# Fitting a nanobody to a Crossiella oxidoreductase

The target is a deazaflavin-dependent oxidoreductase (nitroreductase family) from Crossiella: MTYLSSANAAERTLTLAAGPERPKLTYHTDGDRLVVFAAVGGAPQHPNWFHEVLTHPEVTVELDGETFPAVAAVTTGPERYRIWSTAVRRTPALAEYQVRAGARTIPVITLRRREV

The binder starts as this nanobody: QVQLVESGGGPVEAGGSLRLSCAASGRTDDILKMAWFRQAPGKEREFLSVLGRISRRLSIADSVKGRFTMSRDPAKITVYLQMNGLKPEDTAVYYCAARTLASTASYTIVEAYDDWGQGTQVTVSS

Co-folded model of the target and the binder:
């Protein structure tokens, strides 16, 4: 019987490796994709890692003790609305972050495992 | 919560094969990993295999490597355990389990899984 550490069970987070950036992010899911938000607690500016994924969408994900390559995509329009609305129902703080962010629309980013 | 239903167990002769299925329903978007375990009479629950839903990583326990494989239906949240070259020692109740987004402290591999099926009996005759 192999033990599993309980350390990551208390947090619904992943580590995103995007160039020099390695933020630890709360995630949601959408089918076979992971979803992360460039919320920064409602800060008025986008985080550096968001700019990294715009330039270099091929990223690495660490999740629940596994590491795998992924492609980041910024959602827009009806897709963004659907994912955001679902996420706010589960994590109401996201709506508060959007209020705090003011004119900055919080990016909603999908991560899909990349075939290599 | 996630509901898990195993099927495909039953009697089989030594050397034979079986394919077990586990269908998931409920909050299936919360699933991180699905796993197979078994429990023989008088023994502790034994880990057999695990498949990451998003990562698609597969791990198989050394005790059954080469004889058992695990796969997923691309269209459904259904996983399979293909068991070949079955031996009387494989006689056990086989369980499907899911590790979900729910936060848990775990000290054993069994405790890492939040939702469990009822199990399906596999009986291998000599």
């Amino acid at each position: 019987m192999t033990y599993l550490s309980s350390a990551n069970a208390a947090e619904r987070t992943l580590t995103l490796a995007a160039g020099p950036e390695r933020p630890k992010l709360t995630y949601h899911t959408d089918g076979d994709r992971l979803v992360v938000f460039a919320a920064v607690g409602g800060a008025p500016q986008h985080p550096n890692w968001f700019h990294e994924v715009l330039t270099h969408p091929e990223v690495t994900v660490e999740l629940d003790g596994e590491t795998f390559p992924a492609v980041a995509a910024v959602t827009t329009g009806p897709e963004r609305y659907r994912i955001w609305s679902t996420a706010v129902r589960r994590t109401p703080a996201l709506a508060e972050y959007q209020v705090r962010a003011g004119a900055r629309t919080i990016p909603v980013i999908t991560l899909r495992r990349r075939e290599v | 919560q996630v509901q898990l239903v195993e099927s495909g167990g039953g009697p089989v002769e030594a050397g034979g094969s079986l394919r077990l299925s586990c269908a998931a329903s409920g909050r299936t978007d919360d699933i991180l990993k699905m796993a197979w375990f078994r429990q023989a009479p008088g023994k502790e629950r034994e880990f057999l295999s695990v498949l990451g839903r998003i990562s698609r990583r597969l791990s198989i326990a050394d005790s059954v490597k080469g004889r058992f494989t695990m796969s997923r239906d691309p269209a459904k949240i259904t996983v399979y355990l293909q068991m070949n070259g079955l031996k009387p020692e494989d006689t056990a109740v086989y369980y499907c389990a899911a590790r979900t987004l729910a936060s848990t402290a775990s000290y054993t591999i069994v405790e890492a899984y939040d939702d469990w099926g009822q199990g399906t009996q596999v009986t291998v005759s000599s």

The site spans strands and loops, where the target presents acidic Asp32, Asp64 and Glu66, hydrophobic Leu34, Leu63 and Phe68, and basic Arg12. Target Arg90 sits on a helix.

Numbering is sequential along each chain, and residues belong to the binder unless marked as the target's. All structures and binding changes are computational predictions, with no laboratory measurement behind them. Each variant is built on and compared with the current lead, initially the starting nanobody.

## Across the three CDR loops

What does Arg27Trp/Arg53Asn/Thr104Phe do?

Result: It is predicted to be severely damaging. No reliable binding pose emerges. Trp27 removes a positive charge near target Arg90, but neutral Asn53 cannot reproduce the salt bridge to target Asp32, and Phe104 adds bulk where threonine only grazes target Ser6 and Ala9. Any of the three could be responsible.

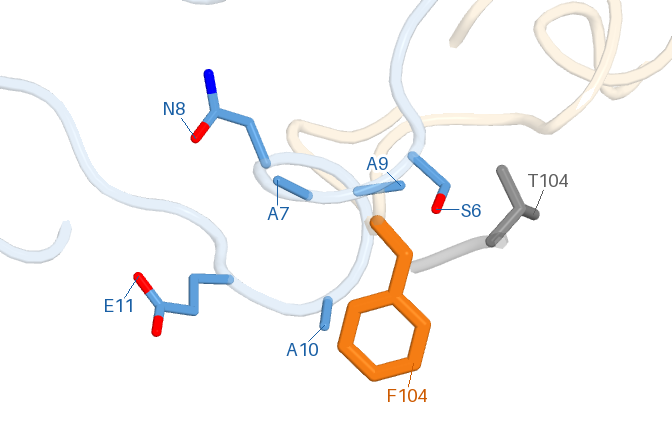
Thr104Phe overlaid on the earlier pose beside target Ser6 to Glu11, with the old side chain gray, the new one orange and target residues blue. Dashes in these pictures mark polar contacts in a single prediction; the text counts only contacts that most of the models share.

How does Leu32Arg/Lys33Arg/Ser55Lys fare?

Result: It is far inferior by the score. In the current lead, Leu32 rests against target Asp64, Lys33 forms a salt bridge with it, and Ser55 hydrogen-bonds to target Glu66. The variant cannot be placed with confidence, suggesting that longer side chains may fit poorly here despite their complementary charge.

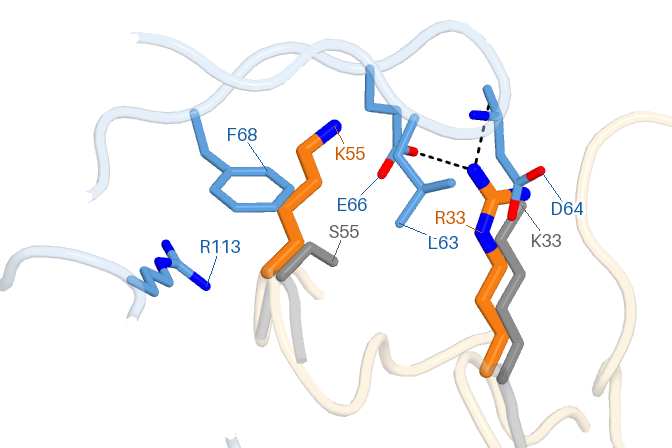
Ser55Lys and Lys33Arg with target Asp64, Glu66 and Phe68.

What about Leu101Phe/Ala102Pro/Ser103Thr in CDR3?

Result: This is computed to be favorable and becomes the current lead. The pose shifts, and position 101 trades target Tyr27 for target Ala10 while staying against target Arg12. Where alanine made only glancing contact, Pro102 nestles against target Arg12, Leu63 and Asp64, and Thr103 gains a backbone hydrogen bond to target Asp64. Asp30 and Thr100 also pick up contacts with target Arg12. Proline's ring may both fill space and stiffen the loop, though its contribution is not isolated.

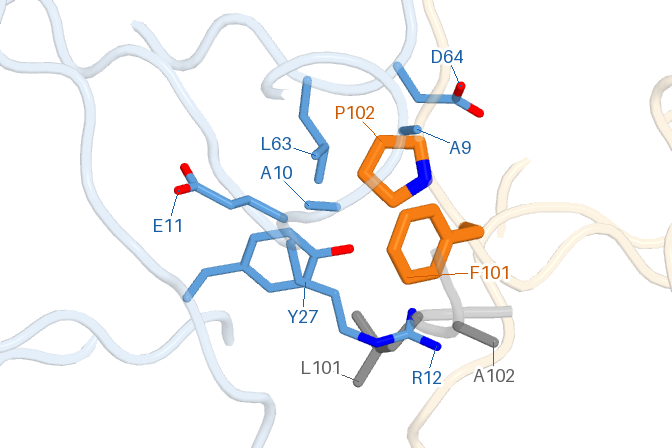
Leu101Phe and Ala102Pro with target Ala10, Arg12, Tyr27, Leu63 and Asp64.

What follows from Lys33His/Ser55Gln/Arg57Gln?

Result: The set is computed to be strongly unfavorable. All three original residues touch target Glu66, and no dependable pose is found without them. Histidine, shorter than lysine and mostly neutral, probably cannot sustain the salt bridge to target Asp64.

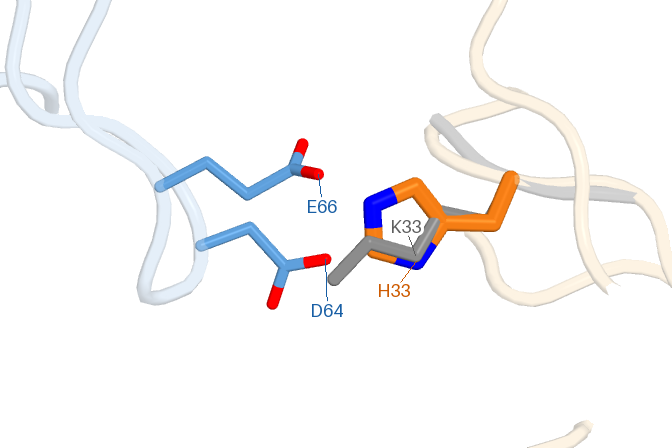
Lys33His overlaid on the earlier pose, with target Asp64 and Glu66.

## The CDR1 backbone and CDR3

How does Asp29Gly/Thr104Arg/Val110Pro compare?

Result: It is superior by the score, and all three replacements carry forward. Gly29 keeps the backbone hydrogen bond to target Thr29, while positions 104 and 110 make no lasting target contact before or after. Elsewhere, Lys33 gains a salt bridge to target Glu66 and Arg99 loses its packing against target Asp64. The contacts at the replaced positions do not explain the gain.

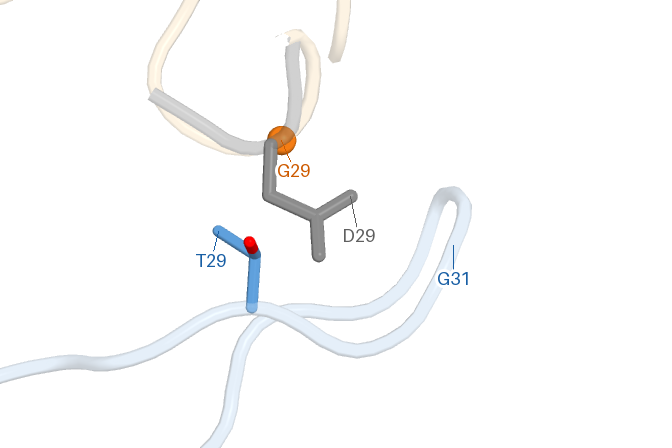
Asp29Gly with target Thr29 and Gly31.

What happens with Gly29Asp/Pro102Gly?

Result: The pair is predicted to be damaging. Position 29 keeps its backbone bond. Gly102 bonds to the backbone of target Glu11 but gives up proline's packing against target Arg12, Tyr27, Leu63 and Asp64, and Phe101 loses its packing too. The new bond apparently does not repay the lost surface contact.

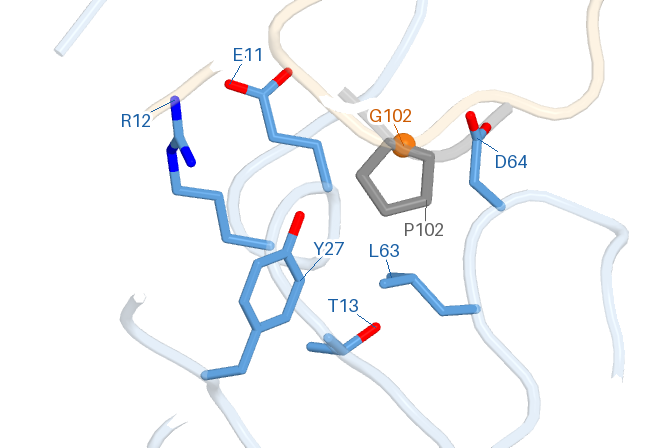
Pro102Gly with target Glu11, Arg12, Tyr27, Leu63 and Asp64.

## The hydrophobic patch and target Glu66

What is the effect of Leu32Val/Ile54Met/Phe101Asn?

Result: The score places it far below the current lead. Met54 retains isoleucine's contacts with target Leu34 and Phe68, but the shorter Val32 no longer reaches target Tyr27 or Leu63, and polar Asn101 only brushes target Ala10 and Arg12. The pose moves, and Lys33 and Arg53 each lose a salt bridge. Reduced nonpolar packing is a plausible cause.

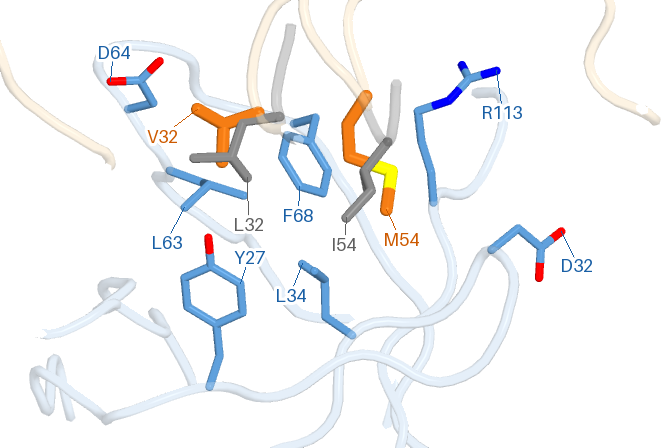
Ile54Met and Leu32Val with target Tyr27, Leu34, Leu63 and Phe68.

Where does Arg27Tyr/Gly29Thr/Ser55Tyr land?

Result: It is computed to be unfavorable. Tyr27 loses arginine's contact with target Arg90, while the binder's Thr29 engages target Arg12 instead of target Thr29. Tyr55 spreads onto target Leu63 and Asp64 but lacks serine's hydrogen bonds to target Glu66 and Arg113. Ile54 also leaves target Phe68, so the large ring may be crowding its neighbor.

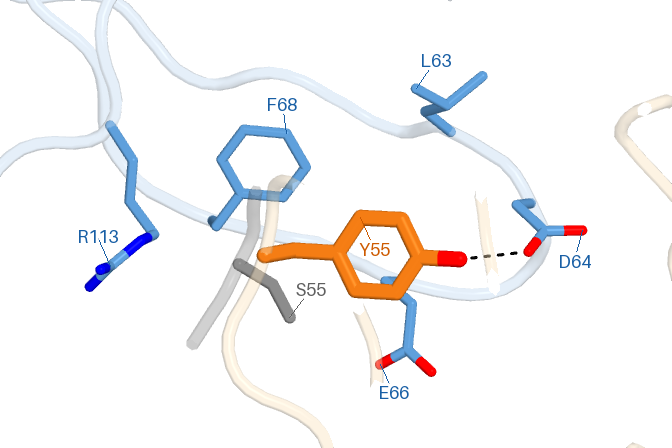
Ser55Tyr with target Leu63, Asp64, Glu66 and Phe68.

How does the interface respond to Gly29Leu/Ser55Glu/Arg56Lys?

Result: The prediction is heavily unfavorable. In a shifted pose, Leu29 swaps the backbone bond to target Thr29 for contact with target Gly31. Glu55 puts a negative charge beside target Glu66, and Lys56 lacks arginine's salt bridge to target Glu115. Repulsion and lost charge pairing may both contribute.

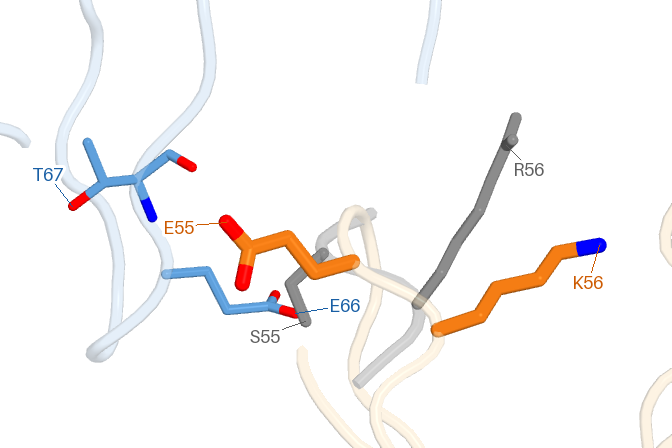
Ser55Glu and Arg56Lys near target Glu66 and Thr67, with the old binder overlaid on the new pose.

What does Gly52Ser/Ala112Thr bring?

Result: It is predicted to be advantageous and takes over as the current lead. Ser52 adds a hydrogen bond to target Glu66 where glycine had no stable contact, while position 112 stays off the interface. Arg56 replaces Arg53 and Arg72 as the salt-bridge partner of target Asp32, and Thr103 gains a backbone bond to target Gly65. A small hydroxyl suits a carboxylate, making Ser52 the likelier contributor, although it is not tested alone.

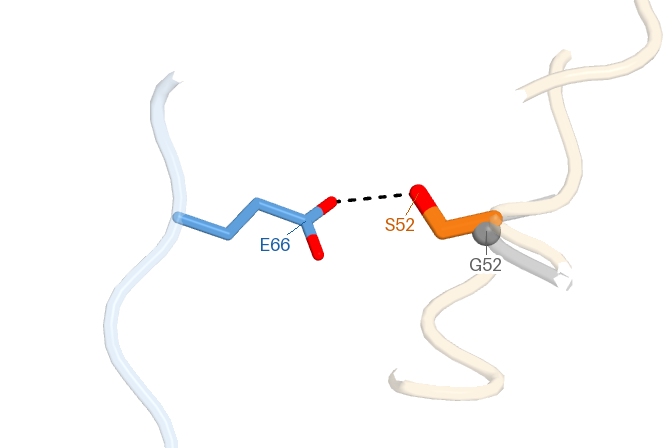
Gly52Ser with target Glu66.

## Around target Asp32, Leu63 and Asp64

What comes of Arg56Gly/Pro102Ala?

Result: This variant is markedly inferior by the score. Gly56 forfeits salt bridges to target Asp32 and Glu115, although Arg53 recovers the former. Ala102 still touches target Asp64 but misses target Arg12 and Leu63. CDR2 and CDR3 both appear to lose support.

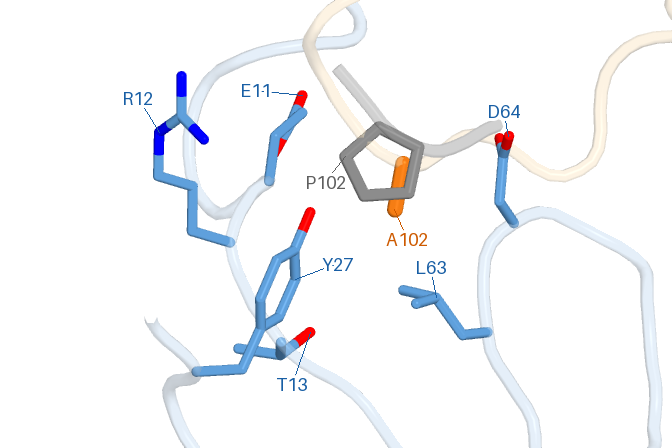
Pro102Ala with target Arg12, Leu63 and Asp64.

And Leu32Val/Arg53Phe?

Result: It is predicted to be highly damaging. Valine again falls short of target Leu63, and Phe53 loses arginine's hydrogen bond to the backbone of target Gly31. Ile54 also slips off target Leu34. Both valine variants suggest that position 32 needs leucine's reach, though neither isolates it.

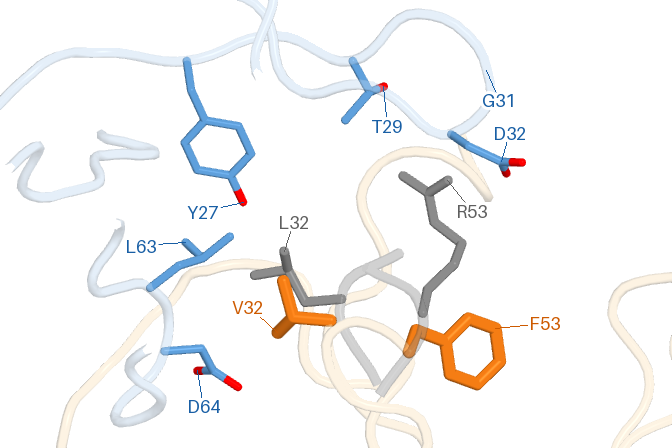
Leu32Val and Arg53Phe with target Gly31, Asp32, Leu63 and Asp64.

How does Gly29Phe/Pro102Ser perform?

Result: It is computed to be very unfavorable. Phe29 keeps the backbone bond and meets target Arg90, which Arg27 stops packing against. Ser102 hydrogen-bonds to the backbone of target Asp64 but leaves target Arg12 and Leu63. A polar contact seems a poor substitute for proline's fit.

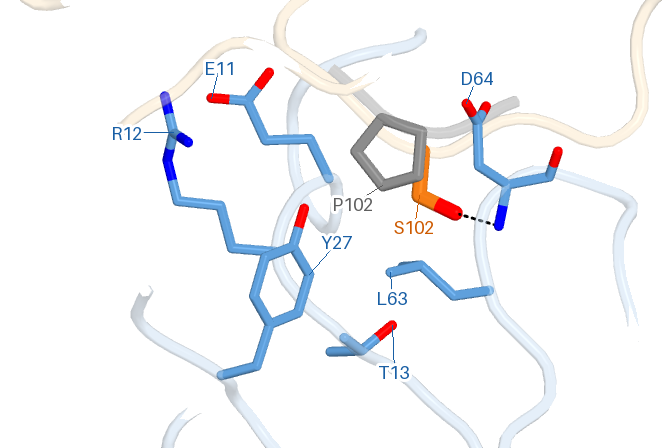
Pro102Ser with target Arg12, Leu63 and Asp64.

What about Gly29Leu/Pro102His at the same positions?

Result: This pair is also far inferior by the score. Leu29 preserves the backbone bond, and His102 hydrogen-bonds to target Asp64 without covering target Arg12 or Leu63. Lys33 and Thr103 lose their bonds to the backbones of target Asp64 and Gly65, respectively, hinting that the binder sits less snugly against this loop.

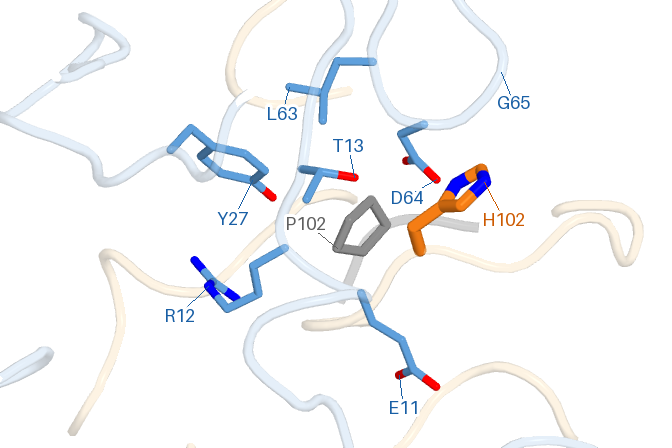
Pro102His with target Arg12, Leu63, Asp64 and Gly65.

## From target Arg12 to Phe68

What does Asp30Gln/Ile54Glu/Thr100Val change?

Result: It is predicted to be severely damaging. No trustworthy pose remains to inspect. Gln30 lacks the charge for aspartate's salt bridges to target Arg12 and Arg90, and Val100 lacks threonine's hydroxyl for bonding to target Arg12. Glu54 would put a carboxylate against hydrophobic target Leu34 and Phe68. Each could be costly.

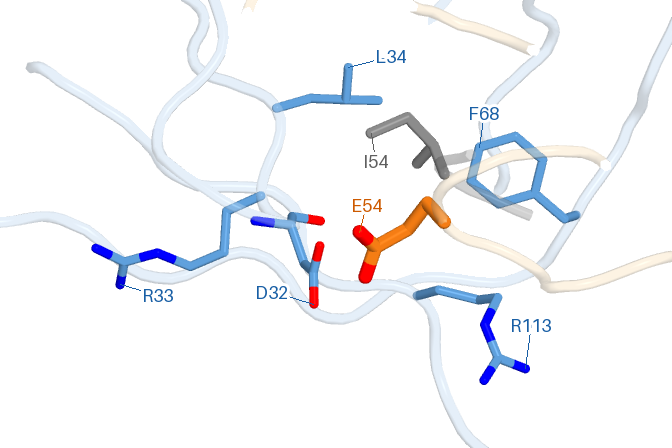
Ile54Glu overlaid on the earlier pose, with target Asp32, Leu34 and Phe68.

## The whole interface

The best design carries Asp29Gly/Gly52Ser/Leu101Phe/Ala102Pro/Ser103Thr/Thr104Arg/Val110Pro/Ala112Thr. It is far superior to the start by the score, and its interface is predicted with confidence.

Its sequence is: QVQLVESGGGPVEAGGSLRLSCAASGRTGDILKMAWFRQAPGKEREFLSVLSRISRRLSIADSVKGRFTMSRDPAKITVYLQMNGLKPEDTAVYYCAARTFPTRASYTIPETYDDWGQGTQVTVSS

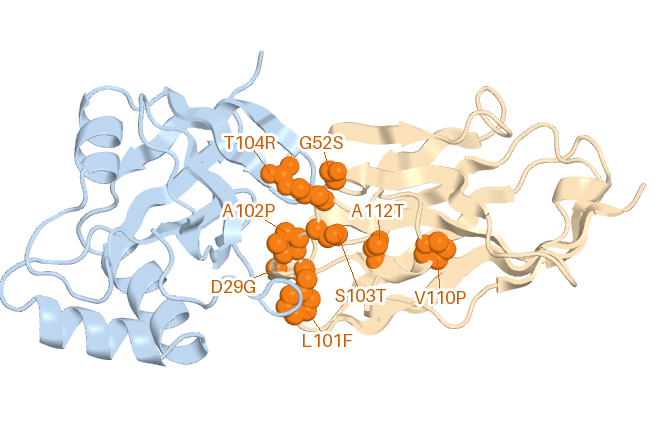
The final complex, with the target pale blue, the binder pale orange and side chains that differ from the start as orange spheres.

Because the replacements come in groups, preferences at single positions are inferences. Against the target's acids, the predictions favor well-placed positive charges: Lys33 and Arg99 at target Asp64, and Arg56 at target Asp32 and Glu115. Small hydroxyls at 52 and 55 join Lys33 around target Glu66. Acidic Asp30 pairs with target Arg12 and Arg90, and Thr100 hydrogen-bonds to the former.

For packing, they favor leucine at 32 to reach target Leu63, a hydrophobic residue at 54 over target Leu34 and Phe68, and phenylalanine and proline at 101 and 102 against target Arg12. Gly29 and Thr103 supply backbone hydrogen bonds.

The predictions disfavor variants that enlarge Ser55, shorten Leu32, replace Lys33 or Arg53, or put polar side chains at 54 or 101. Every variant that gives up Pro102 is inferior by the score, even when its substitute adds a hydrogen bond, so the predictions favor keeping that close packing intact.